The starting design is a helical minibinder of 93 residues that lays its second and third helices against Peptidase S14 from Burkholderiales. All the structures and binding effects described here are computed predictions, and none has been measured at the bench.

Target sequence: MIPDELLKHPTIRLHGKVDDAMLDRFMEQMAAAIDSAGPVLLELTTTGGDAEIGRRIATDVILARERLGLDLVFLGKAVVYSAGVSIMSGFPSTKRFLTRDCMLLIHERRLNKTLELKGAMRGMEALVKDTLAEIESALQMERTAFECLVAGSDVTLDELMKRIGQSDWYVSDAQALKMKLIAGIL

Starting design: HLSEAEQLELMQAALARQRAEQAELLEEAEGLTFEEAVDRLVKQMKDFVEEAKEIAGGDEDNELFKEYANIGQQDVIEVFKVLYEIDYEKYQQ

The binder covers a target helix and the loop leading into it. From binder helix 2, Val42, Met45 and Val49 meet the target between Met121 and Lys129, while Asp39 forms a salt bridge with that lysine. From helix 3, Phe65, Ala69 and Gln73 meet the target loop around Leu115 and Leu117, and Ile77 and Phe80 cover a patch around target Leu132 and Ile135. Farther along, binder Glu85 and Tyr88 reach target Arg143. Each candidate is built from, and compared with, the best design so far, called the template.

## Candidate 1: Ile77→His

Ile77, on binder helix 3, rests against target Ile135. With histidine in its place, the design is predicted to bind far worse, and no reliable placement on the target emerges. A polar ring is probably a poor partner for this hydrocarbon surface. The starting design remains the template.

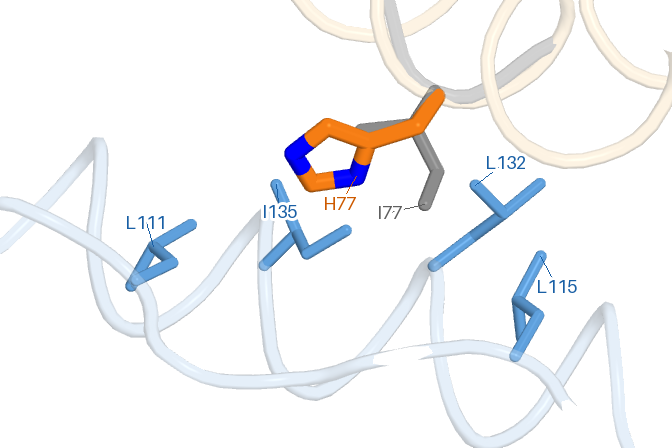
Ile77→His overlaid on the earlier design's pose, with the old side chain gray, the new one orange, and target Leu111, Leu115, Leu132 and Ile135 blue. Dashes in these pictures mark polar contacts in a single prediction; a bond that most other predictions lack is treated as absent in the text.

## Candidate 2: Phe80→Ile

One helical turn along, the binder's Phe80 spans target Leu132, Ile135 and Glu136. Isoleucine makes the modelled interaction much weaker and is not kept. The binding pose becomes uncertain, but a short, branched side chain plausibly cannot cover what the broad ring does.

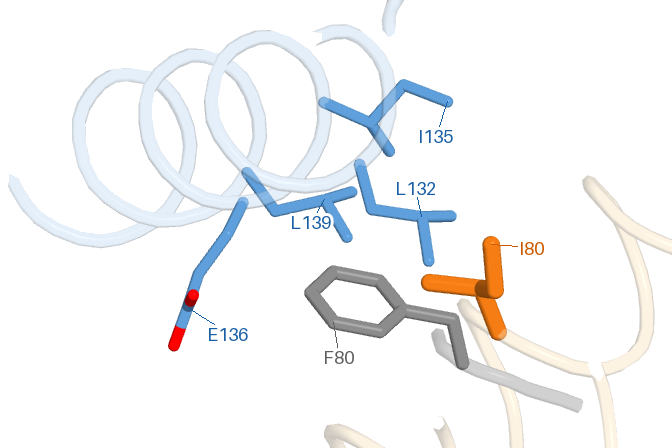
Phe80→Ile beside target Leu132, Ile135, Glu136 and Leu139.

## Candidate 3: Phe80→Leu

Leucine now replaces the same ring over target Leu132, Ile135 and Glu136. This substitution is predicted to be very harmful, leaves no trustworthy pose, and is dropped. Leucine suits a helix better than isoleucine does, so their shared result suggests that the ring's size and shape matter beyond simple hydrophobicity.

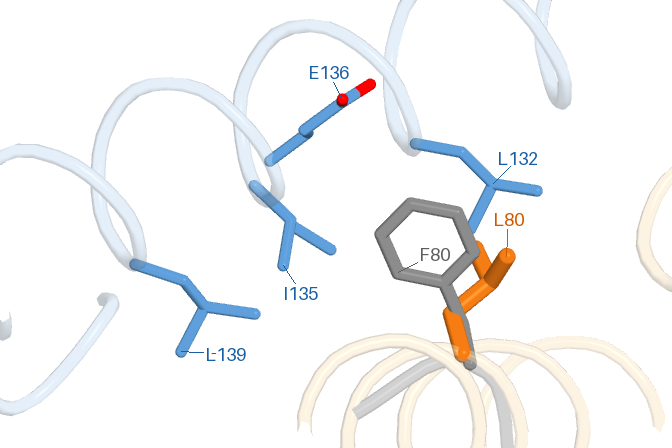
Phe80→Leu overlaid on the earlier design's pose, with target Leu132, Ile135, Glu136 and Leu139.

## Candidate 4: Lys53→Tyr

Lys53, on binder helix 2, has no consistent contact with the target. The tyrosine version is predicted to bind better. Its ring lies against target Met121, and because methionine pairs well with aromatic rings, it likely extends the hydrophobic interface. Tyr53 enters the template.

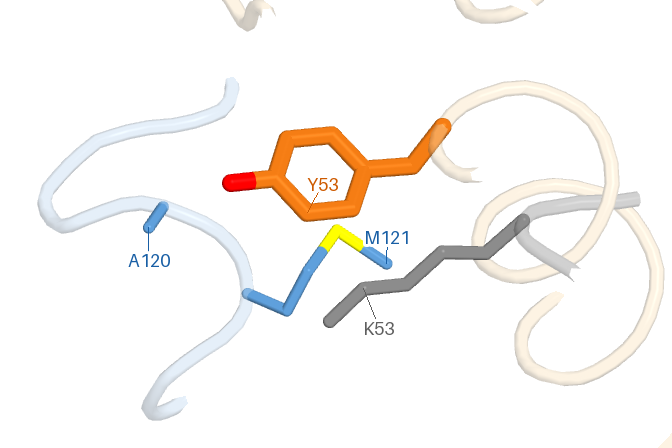
Lys53→Tyr beside target Ala120 and Met121.

## Candidate 5: Val42→Gln, Phe80→Asp and Glu89→Arg

In the template, binder Val42 touches target Glu125, Val128 and Lys129, Phe80 covers its patch around target Ile135, and Glu89 sits near the like-charged target Asp158. Together the substitutions are predicted to destabilize the complex severely, and none is kept. The binder has no dependable pose. A carboxylate facing hydrophobic residues makes Asp80 a natural suspect, but the three effects cannot be separated.

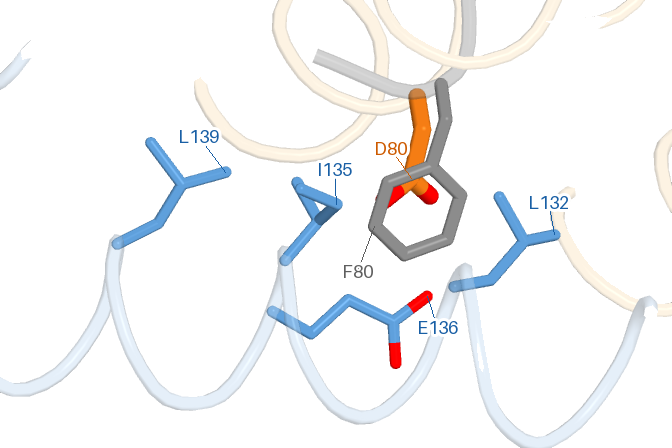
Phe80→Asp beside target Leu132, Ile135, Glu136 and Leu139.

## Candidate 6: Val76→Leu

The binder's Val76 contacts target Leu132 from helix 3. Lengthening it to leucine is predicted to be harmless but no real help. The new side chain reaches target Val128 as well as Leu132, showing that an added contact need not improve a design. The template keeps valine.

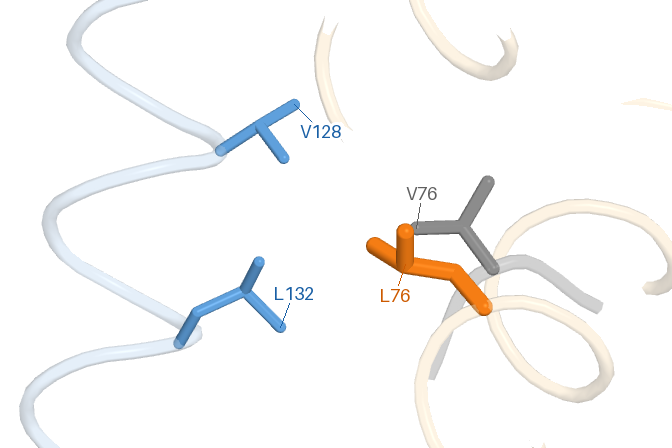
Val76→Leu beside target Val128 and Leu132.

## Candidate 7: Asp39→Tyr

Asp39 is the binder's salt-bridge partner for target Lys129. With tyrosine there, the modelled interaction gets weaker, so aspartate stays. The ring finds no lasting partner, and losing the charge pair is the likely cost. Elsewhere, binder Glu60 meets target Gly119, while binder Glu50 leaves target Met121.

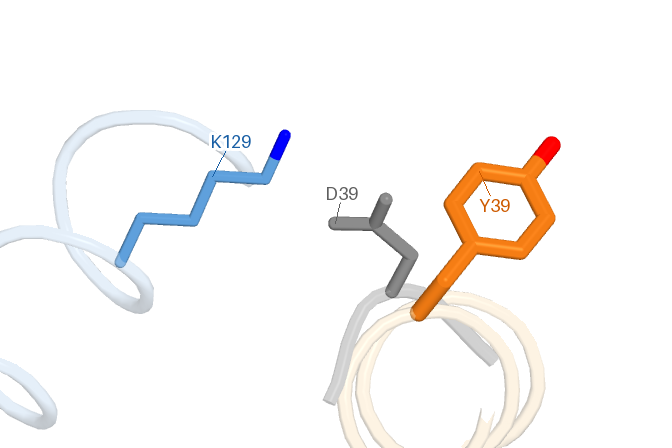
Asp39→Tyr beside target Lys129.

## Candidate 8: Val42→Tyr

Binder Val42 nestles among Glu125, Val128 and Lys129 on the target helix. The tyrosine candidate is predicted to bind far worse and is set aside. It cannot be placed with confidence, perhaps because so large a ring does not fit where the helices approach closely.

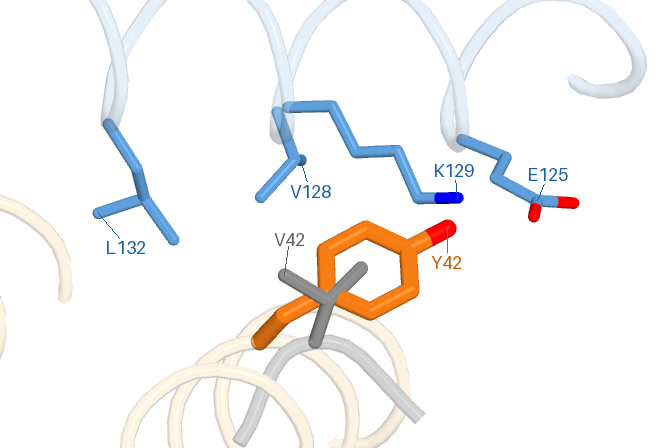
Val42→Tyr beside target Glu125, Val128, Lys129 and Leu132.

## Candidate 9: Gln73→Phe

Gln73, on binder helix 3, touches target Leu115. Phenylalanine here is predicted to stabilize the complex. Its ring keeps that contact and adds target Lys113, Val128 and Thr131, apparently filling a space between the target's loop and helix. Binder Met45 loses its contact with Val128, but Phe73 is carried forward alongside Tyr53.

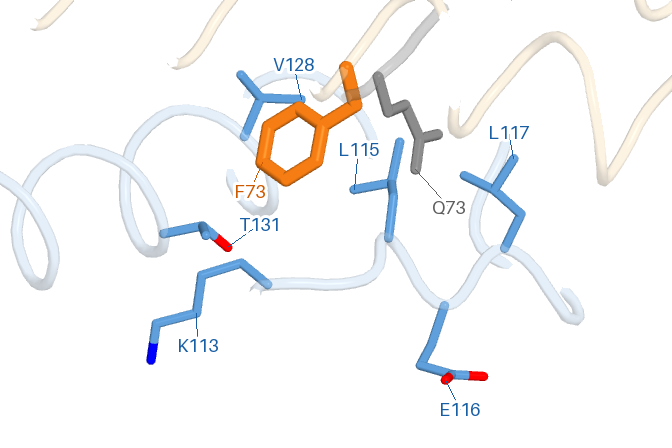
Gln73→Phe among target Lys113, Leu115, Glu116, Leu117, Val128 and Thr131.

## Candidate 10: Phe73→Tyr

This substitution adds a hydroxyl to the binder ring lying among target Lys113, Leu115, Val128 and Thr131. It is predicted to be harmful. Tyr73 hydrogen-bonds to target Thr131 and gains Thr114 but loses Val128, while binder Val76 and Tyr88 part from target Leu132 and Leu157, respectively. Accommodating the hydroxyl may cost more in packing than the hydrogen bond repays. Phe73 stays.

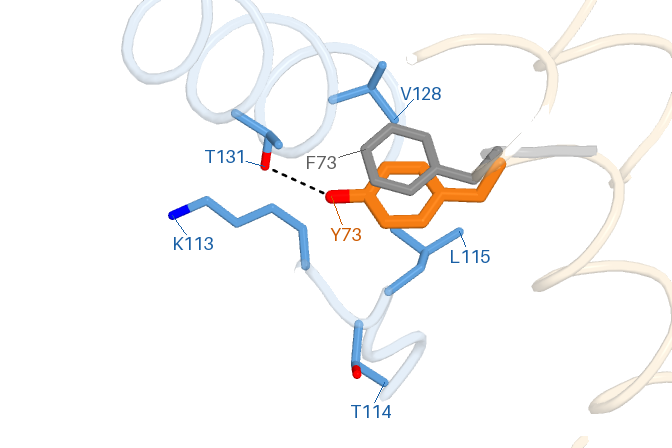
Phe73→Tyr among target Lys113, Thr114, Leu115, Val128 and Thr131.

## Candidate 11: Val42→Thr, Phe65→Ile and Phe73→Gln

Binder Val42 meets target Glu125, Val128 and Lys129, Phe65 leans on target Leu117, and Phe73 bridges the target's loop and helix. The combination is predicted to bind worse and is discarded. Thr42 and Ile65 keep their predecessors' partners, whereas Gln73 retains only target Leu115. Undoing the earlier gain at position 73 is a plausible cause, though the other substitutions may contribute.

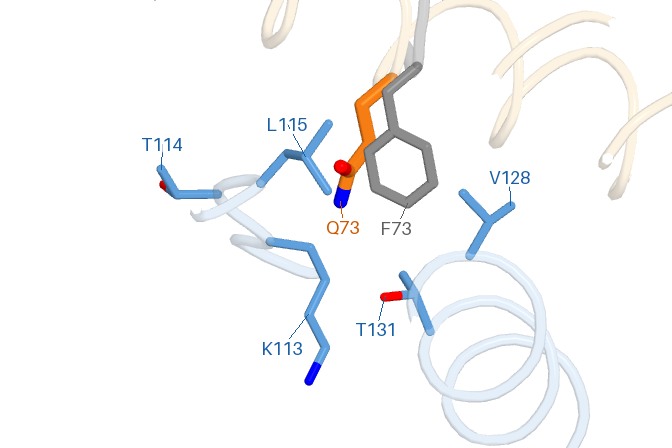
Phe73→Gln among target Lys113, Thr114, Leu115, Val128 and Thr131.

## Candidate 12: Ala69→Leu

Ala69, on binder helix 3, only grazes target Leu117. Leucine leaves the modelled interaction about as strong as before. It settles against target Leu115 and Leu117, but binder Phe73 loses target Val128, so gain and loss may cancel. The template is unchanged.

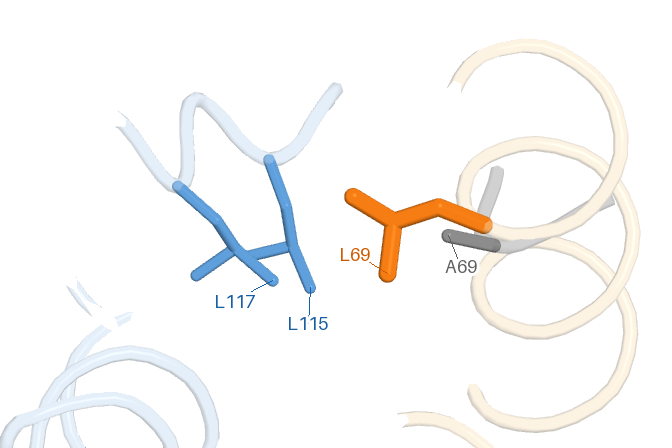
Ala69→Leu beside target Leu115 and Leu117.

## Candidate 13: Glu60→Leu, Tyr84→Ser and Glu85→Trp

Glu60, in a binder loop, brushes target Leu117, Gly119 and Ala120. On helix 3, Tyr84 contacts target Glu136 and Leu139, and Glu85 now lies near the similarly charged target Asp158. As a set, the substitutions are predicted to be helpful, and all three join the template.

Leu60 lies along target Gly119, Ala120 and Met121. Ser84 hydrogen-bonds to target Glu136 and Arg143, and Trp85 rests against target Arg143, Leu157 and Met161. Extra nonpolar contact at both ends of the interface and less charge repulsion could each contribute, but no substitution can be credited alone. The gain comes despite the loss of binder Asp39's salt bridge.

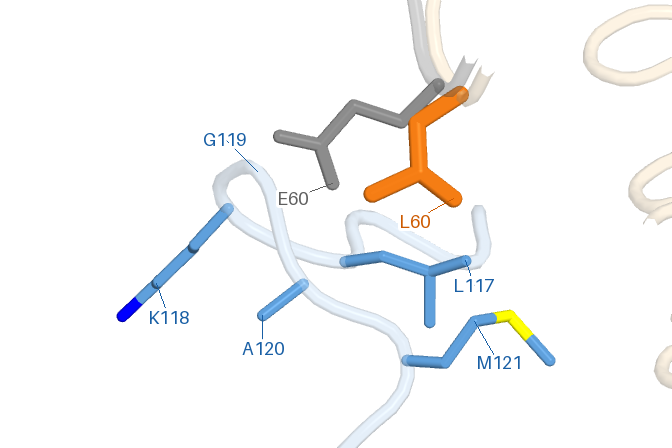
Glu60→Leu beside target Leu117, Lys118, Gly119, Ala120 and Met121.

## Candidate 14: Met45→His

Met45, on binder helix 2, makes only glancing contact with target Leu115 and Val128. Histidine is predicted to be roughly neutral and is not adopted. It touches the same residues just as lightly, which may explain the tolerance. Shifts elsewhere, including the return of binder Asp39's salt bridge, bring no net benefit.

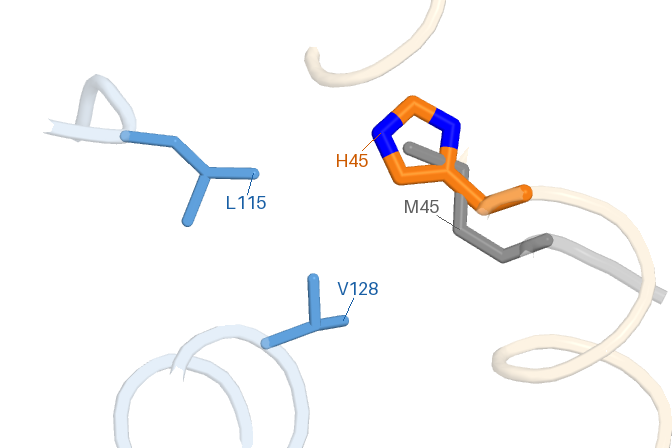
Met45→His beside target Leu115 and Val128.

## Candidate 15: Phe80→Thr

The binder's Phe80 still covers target Leu132, Ile135 and Glu136. Threonine is predicted to destabilize the complex, so the ring stays. The small side chain scarcely reaches Leu132 and probably leaves the patch underfilled. The penalty is milder than for earlier changes here, possibly because this template has more support elsewhere.

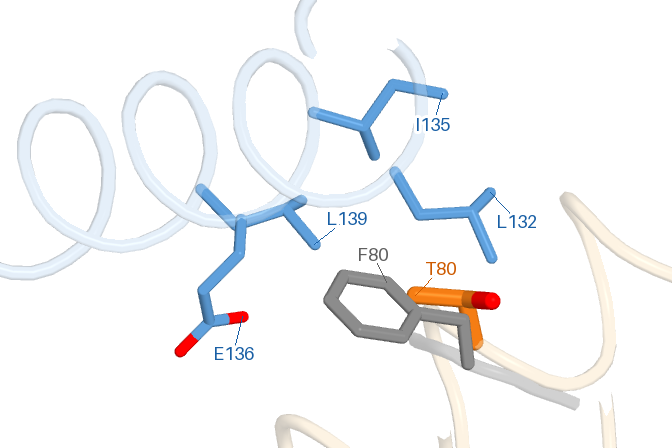
Phe80→Thr beside target Leu132, Ile135, Glu136 and Leu139.

## Candidate 16: Val49→Ala

Val49, on binder helix 2, sits against target Met121 and Met124. Trimming it to alanine makes little difference to predicted binding. Ala49 keeps only Met124, while binder Phe80 and Lys81 pick up target Leu139. Binder Tyr53 and Leu60 may already cover Met121 well enough. The template retains valine.

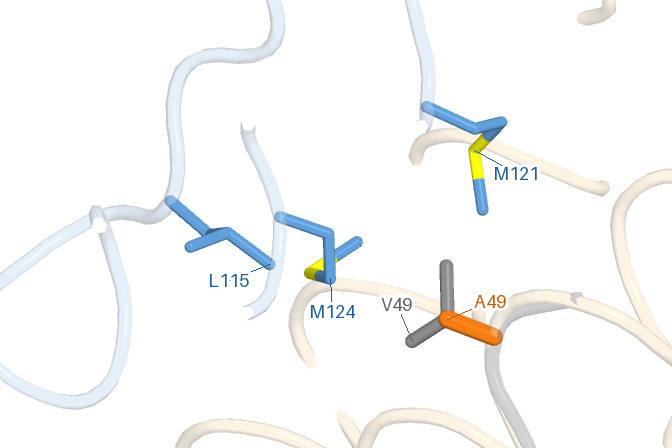
Val49→Ala beside target Leu115, Met121 and Met124.

## What the target wants

The best design overall is candidate 13, which carries Lys53→Tyr, Glu60→Leu, Gln73→Phe, Tyr84→Ser and Glu85→Trp. It is predicted to bind far better than the starting design, and its interface is modelled with confidence.

Final design: HLSEAEQLELMQAALARQRAEQAELLEEAEGLTFEEAVDRLVKQMKDFVEEAYEIAGGDLDNELFKEYANIGFQDVIEVFKVLSWIDYEKYQQ

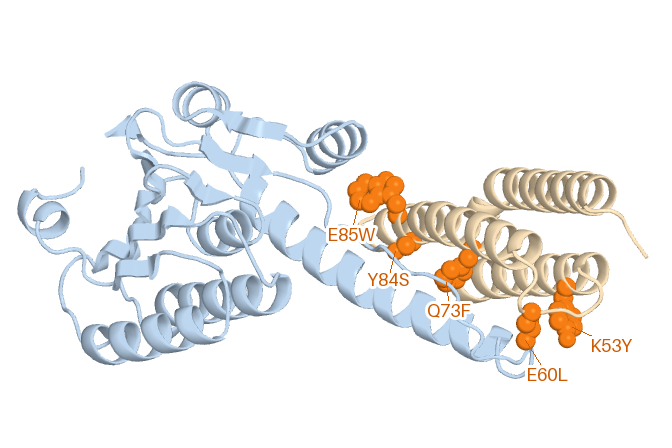
The whole final complex, with the target pale blue, the binder pale orange, and side chains that differ from the start as orange spheres.

The predictions favor a closely fitted hydrophobic core along target Val128, Leu132 and Ile135. On the binder, that means phenylalanine at position 80, a nonpolar side chain such as isoleucine at 77, and a compact one such as valine at 42. At 73, phenylalanine is preferred over glutamine or tyrosine for spanning the target's loop and helix.

Around that core, they favor Tyr53 against target Met121, and aspartate over tyrosine at 39, near target Lys129. Leu60, Ser84 and Trp85 are favored as a group, with leucine on the target loop and the other two around target Arg143. Binder positions 45, 49, 69 and 76 each tolerate the one substitution tried, without benefit.

The changes to avoid, according to the predictions, are replacing the ring at 80 with something smaller, putting a polar group at 77 or on the ring at 73, and crowding position 42. A new contact or hydrogen bond should always be weighed against the packing it displaces.